Target: Androgen-dependent TFPI-regulating protein-like, from Dermatophagoides

Target sequence: MAGKLVTIIRLSAFLIYLYSIYWQYIVRAPFLSPERKIFGQFIFLTYWNLLLQTGFFFLVLINQLFESRQLKNFIDLIFYALALPTSWIVSSTFWVLWAIDRELILPIIMDPYYPPWLNHSTHTMIAILTIMELFVGKYKPPTTRKGYSIFLTFFTTYAIWSLYLRVVIGFWVYPFMAQLNNTFIALFYLSSLFGYSMVYFACLYLGQYMYNGTDHRSAKQSKIR

Starting minibinder: MKREYDLKNEKDGQRNLRALGAFFGHPPSDKDLKELYKKFRKKNPGDIATDDDYPDFIYEELK

The predicted pose of the binder on its target:
């Protein structure tokens, strides 16, 4: 059972993520036409992750009330397949590029529309809170194959979306990609898939180690008592 | 307090327009971005722009 502090943190995270979604809609509203709304923040993987984190914490909070085994199994799966690895992929990608040169990922001109609190909500907080959940959430790791299938489906879908933006609109999410020929574009997607997969496996294996270590520690203490 | 942007560097101006356009749901193609920047410079012919010049231009182009 989650303690009061953990429940307060989860509820706060959910509300902050909802407000982050709302803020981005309100800030954009003067510029939106009905035909263009779909391209808004859905261009960015960060926004896909924001929706994912919002939905994940919603399900966790709901299941604290309903205590459904089926919902718990789904939450365990989504945590290891998506919420945990995607938060770290998004956070590390963003802050590495920011550290190199923020103009590569979030130009200073954007500060009025994407302020520091929103930047940390969507690029920092998501990583910190999923690590907290890894330690306190007691999520059961899925099989490697089942988790990886969902992970691949999610990231393949985003990859197809990013290619759609290139082919139909001529827009690259990362500007440097406009300078690459098709061979190097393919290599970029393949190396990204490889790197993202390594984060998935690292997250899963750490979770397996912690979950099995908890079971061994508890069993060992029972024998001694 | 408004920042000032040097308009002598075309790539910096294009990067600002690209970021704003994409954020507001109007991601420009690389070809459209060059044309968008040419239009921006016609409306802002000086060497310096401020924070308001870029969003004001994007708003007028999108309405």
């Amino acid at each position: 059972m989650a303690g009061k502090l953990v429940t307060i943190i989860r509820l706060s995270a959910f509300l902050i993520y909802l407000y982050s979604i709302y803020w981005q809609y309100i800030v954009r509203a003067p510029f939106l036409s009905p035909e263009r709304k779909i391209f808004g923040q859905f261009i960015f993987l960060t926004y896909w992750n924001l929706l994912l984190q919002t939905g994940f914490f919603f399900l966790v909070l709901i299941n604290q009330l309903f205590e459904s085994r089926q919902l718990k199994n789904f939450i365990d799966l989504i945590f290891y397949a998506l919420a945990l690895p995607t938060s770290w992929i998004v956070s590390s990608t963003f802050w590495v590029l920011w550290a190199i040169d923020r103009e590569l990922i979030l130009p200073i001109i954007m500060d009025p529309y994407y302020p520091p609190w929103l930047n940390h909500s969507t690029h920092t907080m998501i990583a910190i809170l999923t690590i907290m959940e890894l330690f306190v959430g007691k999520y059961k790791p899925p099989t490697t194959r089942k988790g990886y299938s969902i992970f691949l489906t999610f990231f393949t879908t985003y990859a197809i979306w990013s290619l759609y933006l290139r082919v139909v609109i001529g827009f690259w999410v990362y500007p440097f990609m406009a300078q690459l020929n098709n061979t190097f574009i393919a290599l970029f997607y393949l190396s990204s898939l490889f790197g993202y997969s390594m984060v998935y496996f690292a997250c899963l294996y750490l979770g397996q180690y912690m979950y099995n270590g908890t079971d061994h520690r508890s069993a060992k203490q029972s024998k001694i008592r | 307090m408004k920042r000032e942007y040097d308009l002598k560097n075309e790539k910096d101006g294009q990067r600002n327009l690209r970021a704003l356009g994409a954020f507001f749901g109007h991601p420009p193609s690389d070809k459209d971005l060059k044309e968008l920047y040419k239009k921006f410079r016609k409306k802002n012919p000086g060497d310096i722009a401020t924070d308001d010049d870029y969003p004001d231009f994007i708003y007028e182009e999108l309405k």

Every structure and binding outcome here is a prediction from a computer model, not a measurement.

## Trial 1

Q: Do Phe23Val and Tyr54Met together compromise predicted binding?

A: Yes, severely. In the binder's first helix, Phe23 lies against target Val27, Arg28, Gln41, Met110, Tyr113 and Tyr114. Valine keeps the backbone hydrogen bond to Arg28, but its side chain reaches only Met110. In the third helix, Met54 meets target Ile109 as tyrosine did. Losing the phenylalanine ring is the likelier cause, though neither mutation is tested alone.

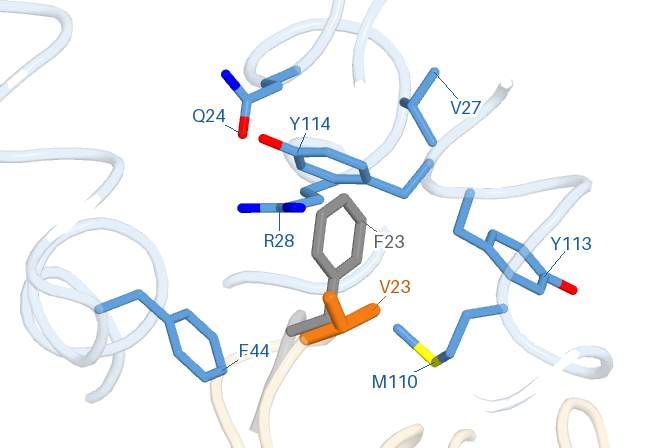
Phe23Val near target Arg28, Met110 and Tyr113, with the old side chain gray, the new one orange and target residues blue. In every panel, a dashed line is a polar contact in that particular model; the text follows the consensus of the predictions, so the two can differ.

## Trial 2

Q: What happens to binding when the binder carries Arg15Glu and Phe23Leu?

A: Predicted binding deteriorates. Arg15, in the first helix, forms a salt bridge with target Glu103, which a negatively charged glutamate cannot replace. Leu23 retains target Arg28, Met110 and Tyr113 but loses Val27, Gln41 and Tyr114. Either change could contribute.

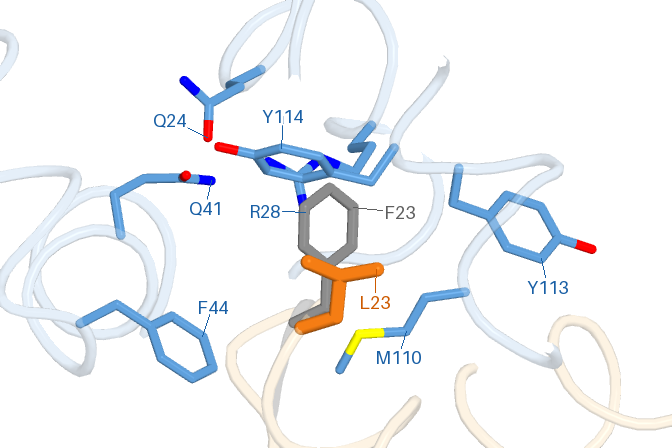
Phe23Leu beside target Arg28, Met110 and Tyr113.

## Trial 3

Q: Is the Asp30Glu, Pro55Leu variant likely to gain or lose affinity?

A: It is predicted to gain, and becomes the parent. Second-helix Asp30 only grazed the target, whereas Glu30 makes a backbone hydrogen bond with target Gly170. In the third helix, Leu55 keeps proline's contact with target Tyr113 and adds Phe31. A longer nonpolar side chain plausibly suits these rings, but the pair shares the credit.

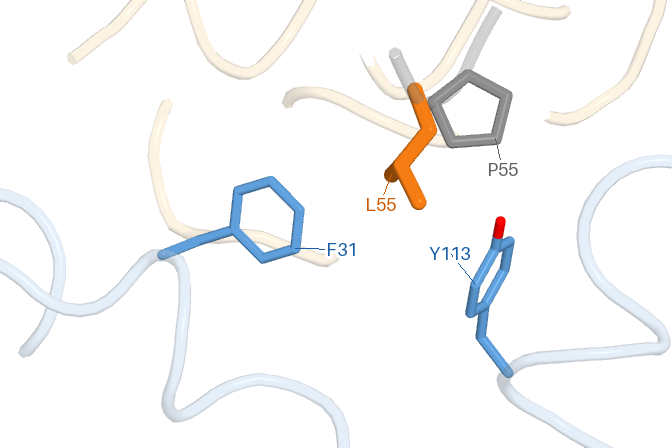
Pro55Leu with target Phe31 and Tyr113.

## Trial 4

Q: Do Arg18Lys and Leu20Phe compromise predicted binding?

A: Yes, greatly. Both sit in the first helix. Arg18 rests against target Phe171 and Pro175 and hydrogen-bonds to the backbone of Trp172 and Val173. Lysine keeps the charge but lacks arginine's branched tip, and makes no lasting contact. Phe20 loses leucine's contact with target Ile109. The binder also shifts, and its Arg3 loses a salt bridge to target Asp111.

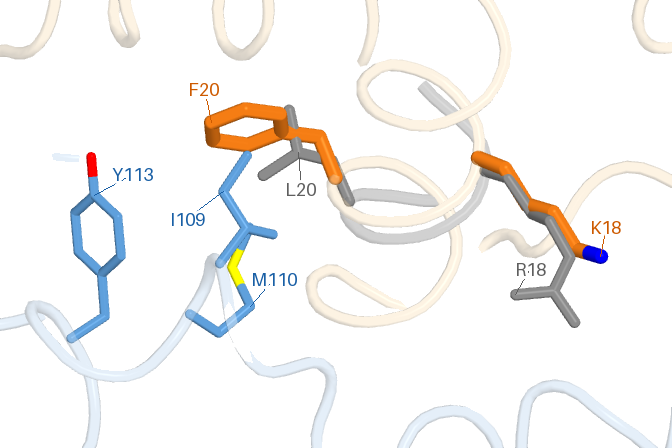
Leu20Phe and Arg18Lys in superimposed models, with target Ile109, Met110 and Tyr113.

## Trial 5

Q: What happens to binding when the binder carries Ala19Asn?

A: Predicted binding deteriorates sharply. First-helix Ala19 nestles against target Pro107 and Met110, while asparagine touches only Pro107. Binder Arg3 again loses its salt bridge. This nonpolar spot probably accommodates a larger, polar side chain poorly.

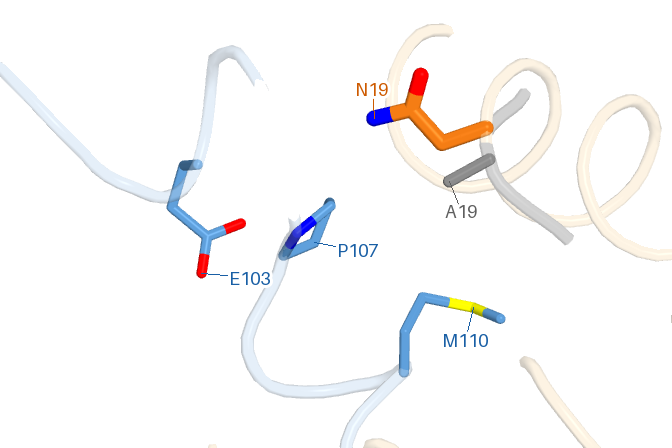
Ala19Asn near target Glu103, Pro107 and Met110.

## Trial 6

Q: Is the Tyr5Phe variant likely to gain or lose affinity?

A: Likely neither; predicted affinity holds, and the parent stays. Either ring on the binder's first strand leans on target Ile109, suggesting that the hydroxyl is dispensable. Binder Arg3 trades its salt bridge for contacts with target Ile109 and Pro112, so losing that bridge is not always costly.

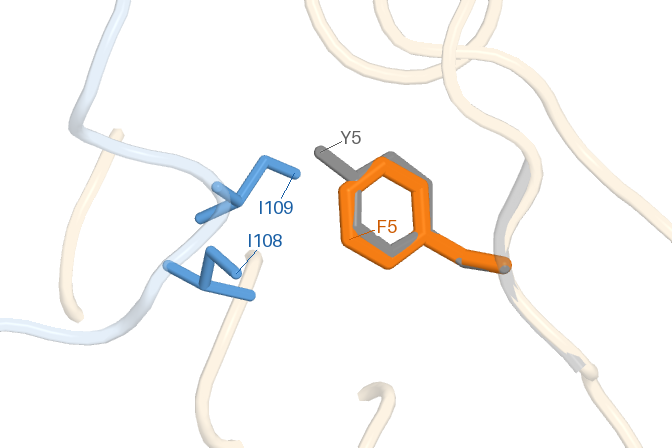
Tyr5Phe beside target Ile108 and Ile109.

## Trial 7

Q: Do Ala22Val and Phe24Met compromise predicted binding?

A: No, it stays about level, and neither is kept. In the first helix, Val22 adds target Phe44 to alanine's contact with Phe171. Met24 keeps target Phe31 but gives up Val27, Arg28 and Tyr113. Both remain nonpolar, and a gain at one position may offset a loss at the other.

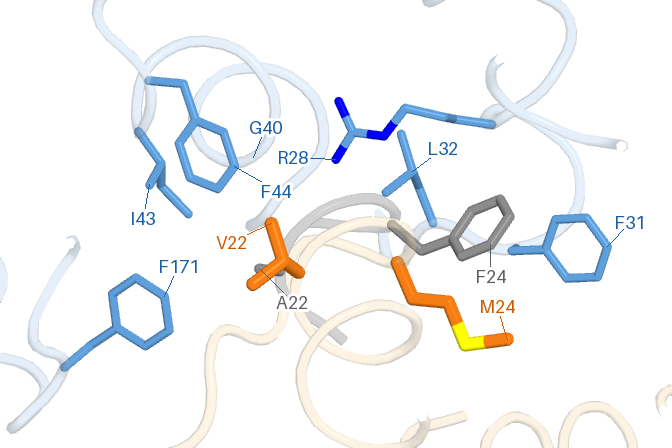
Ala22Val and Phe24Met with target Phe31, Phe44 and Phe171.

## Trial 8

Q: What happens to binding when the binder carries Pro28Tyr and Tyr54Leu?

A: Predicted binding deteriorates. Pro28, in the loop after the first helix, rests on target Phe171, which tyrosine only brushes. Leu54 still meets target Ile109, though without an aromatic ring, and binder Arg3 loses its bonds to target Ile108 and Asp111. This trial alone cannot show which mutation is responsible.

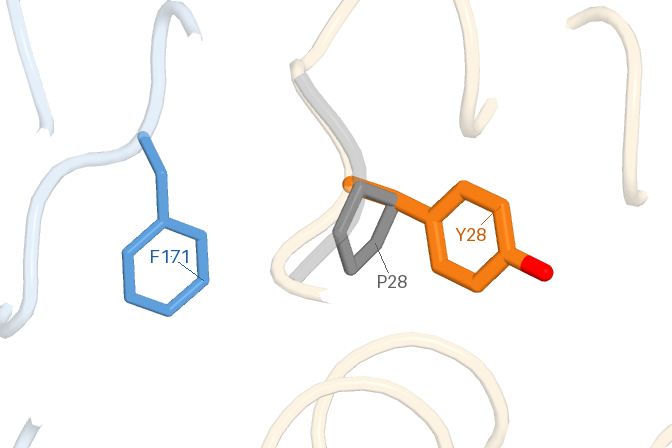
Pro28Tyr next to target Phe171.

## Trial 9

Q: Is the Glu30Leu variant likely to gain or lose affinity?

A: Predicted affinity holds, so the parent keeps Glu30. Leucine loses the backbone hydrogen bond with target Gly170 and scarcely reaches that residue. Neither the bond nor the negative charge appears essential in this parent.

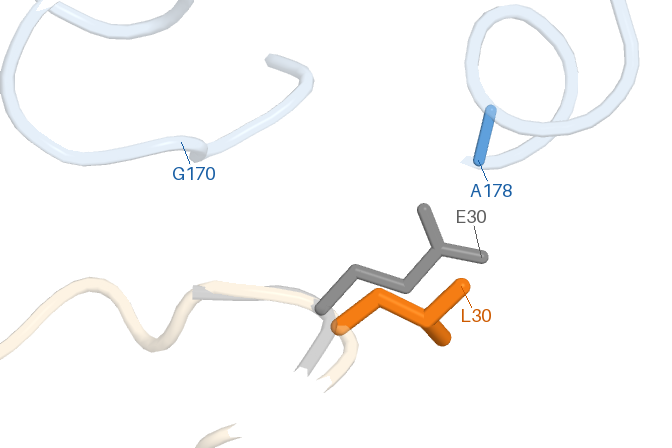
Glu30Leu near target Gly170 and Ala178.

## Trial 10

Q: Does Phe24Arg compromise predicted binding?

A: Yes, it does. The binder adopts a different pose, with Arg24 touching target Phe31 and hydrogen-bonding to the backbone of Phe31 and Leu32. Phenylalanine's contacts with target Val27, Arg28 and Tyr113 disappear. Methionine lost these too in trial 7 without an overall penalty, so placing a charge on this largely nonpolar patch may be the problem.

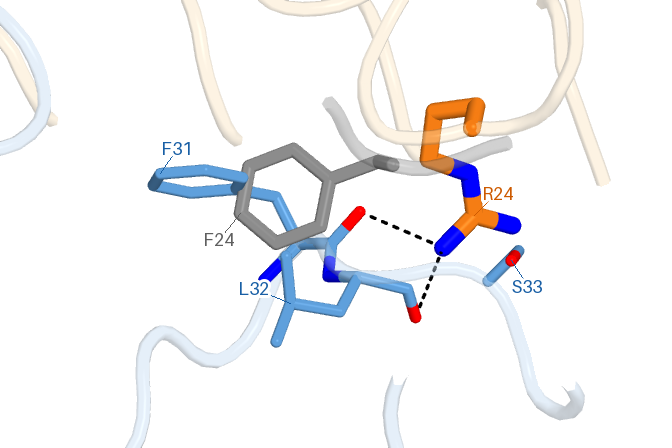
Phe24Arg in superimposed models, with target Phe31, Leu32 and Ser33.

## Trial 11

Q: What happens to binding when the binder carries Pro28Tyr alone?

A: Predicted binding improves, making this the new parent. Tyr28 itself only skims target Gly170, Phe171 and Trp172, but binder Arg18, Glu30 and Leu33 now settle against Trp172. Replacing the rigid proline may let the loop and second helix fit better. The result also implicates Tyr54Leu, alone or in combination, in trial 8's decline.

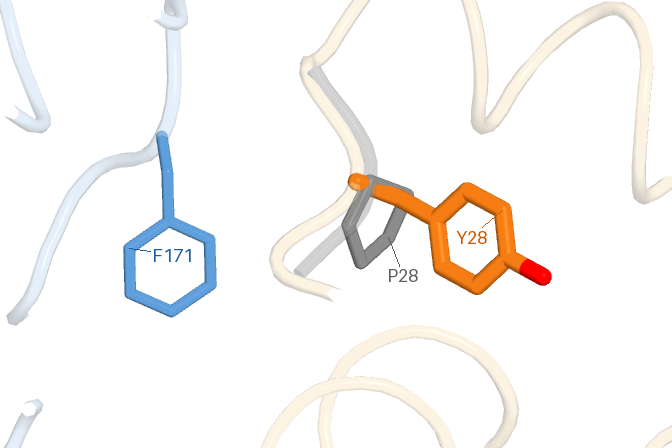
Pro28Tyr beside target Phe171.

## Trial 12

Q: Is the Ala19Lys, Leu20Lys variant likely to gain or lose affinity?

A: It is predicted to lose heavily, and the model finds no reliable bound arrangement. In the parent, these first-helix residues together cover target Pro107, Ile109, Met110 and Tyr113. Two long, charged side chains would probably be costly to bury against that hydrophobic surface.

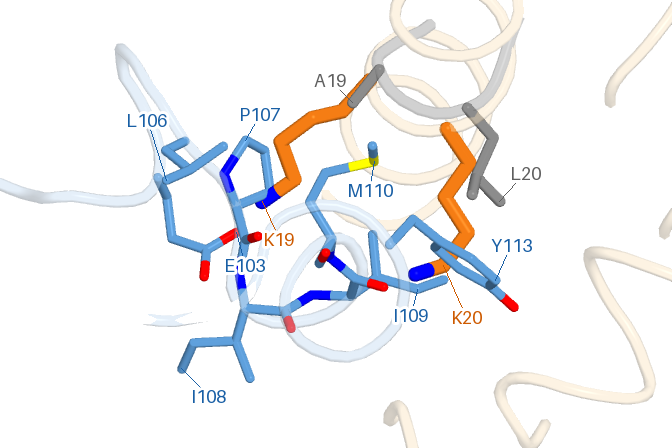
Ala19Lys and Leu20Lys laid onto the parent's pose, near target Pro107, Ile109, Met110 and Tyr113.

## Trial 13

Q: Do Arg3Lys and Ile58Trp compromise predicted binding?

A: Yes, severely. In the binder's opening loop, Lys3 still touches target Ile108 but loses arginine's hydrogen bond to that residue's backbone and its salt bridge to Asp111. Third-helix Ile58 only grazed target Phe31, and tryptophan finds no stable contact. Its bulk might disturb the binder itself, but the contacts do not fully explain so large a drop.

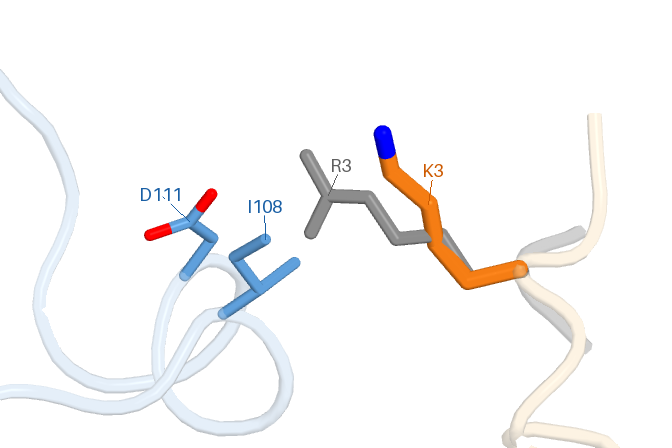
Arg3Lys with target Ile108 and Asp111.

## Trial 14

Q: What happens to binding when the binder carries Glu30Phe and Tyr59Leu?

A: Predicted binding deteriorates. Phe30 still meets target Trp172, and third-helix Leu59 still meets target Phe31. However, binder Arg18 and Leu33 lose their hold on Trp172. The new ring may crowd them out, although the smaller side chain at 59 could also contribute.

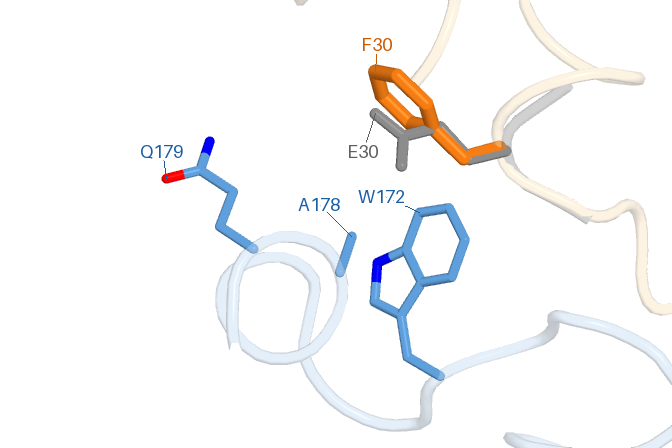
Glu30Phe near target Trp172, Ala178 and Gln179.

## Trial 15

Q: Is the Phe23Lys, Leu55Ile variant likely to gain or lose affinity?

A: A large loss is predicted. Lys23 gains a hydrogen bond to target Gln24, but loses Val27 and the backbone bond to Arg28. Its positive charge also sits close to that arginine, probably causing repulsion. Ile55 keeps target Tyr113 but loses Phe31, so both mutations may matter.

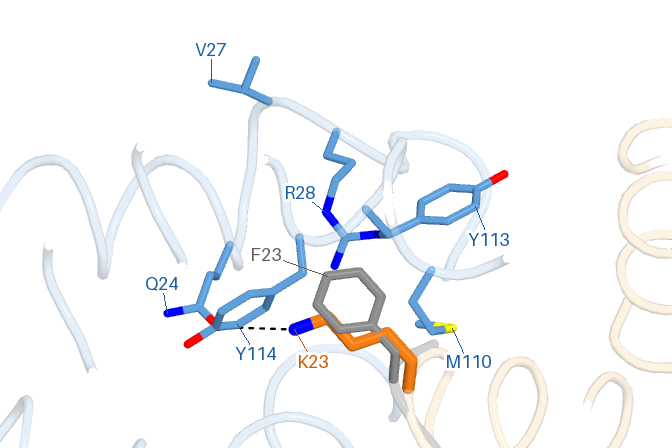
Phe23Lys near target Gln24, Arg28 and Tyr113.

## What the target wants

The best design overall comes from trial 11. It carries Pro28Tyr, Asp30Glu and Pro55Leu, and is predicted to bind better than the starting design.

Final sequence: MKREYDLKNEKDGQRNLRALGAFFGHPYSEKDLKELYKKFRKKNPGDIATDDDYLDFIYEELK

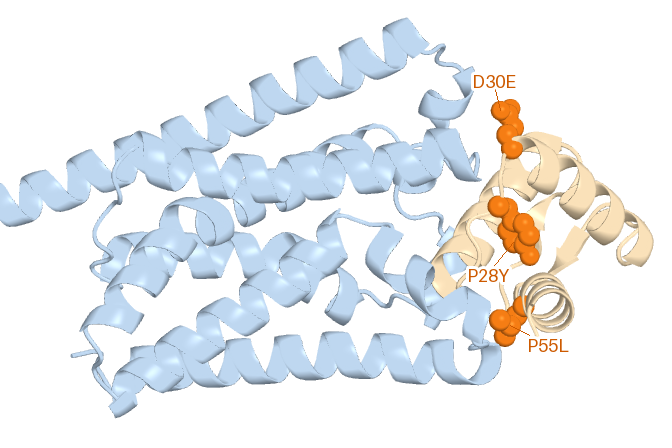
The final complex, with the target pale blue, the binder pale orange and side chains that differ from the start as orange spheres.

The predictions favor a nonpolar face on the binder's first helix: small Ala19, Leu20, aromatic Phe23 and a hydrophobic residue at 24. Together these cover target Val27, Phe31, Pro107, Ile109, Met110 and Tyr113. Around that face, they favor keeping binder Arg3 by target Asp111, Arg15 by Glu103, and Arg18 on the backbone of Trp172 and Val173, though each was only replaced alongside another mutation.

Binder Tyr28 is favored over proline, apparently by helping nearby residues reach target Trp172. On the third helix, the predictions support Tyr54 against target Ile109, with Leu55 and Tyr59 against Phe31. Binder position 5 accepts tyrosine or phenylalanine.

The changes to avoid, on these predictions, are polar or charged side chains on the nonpolar face, a smaller residue at 23, and lysine in place of Arg3 or Arg18.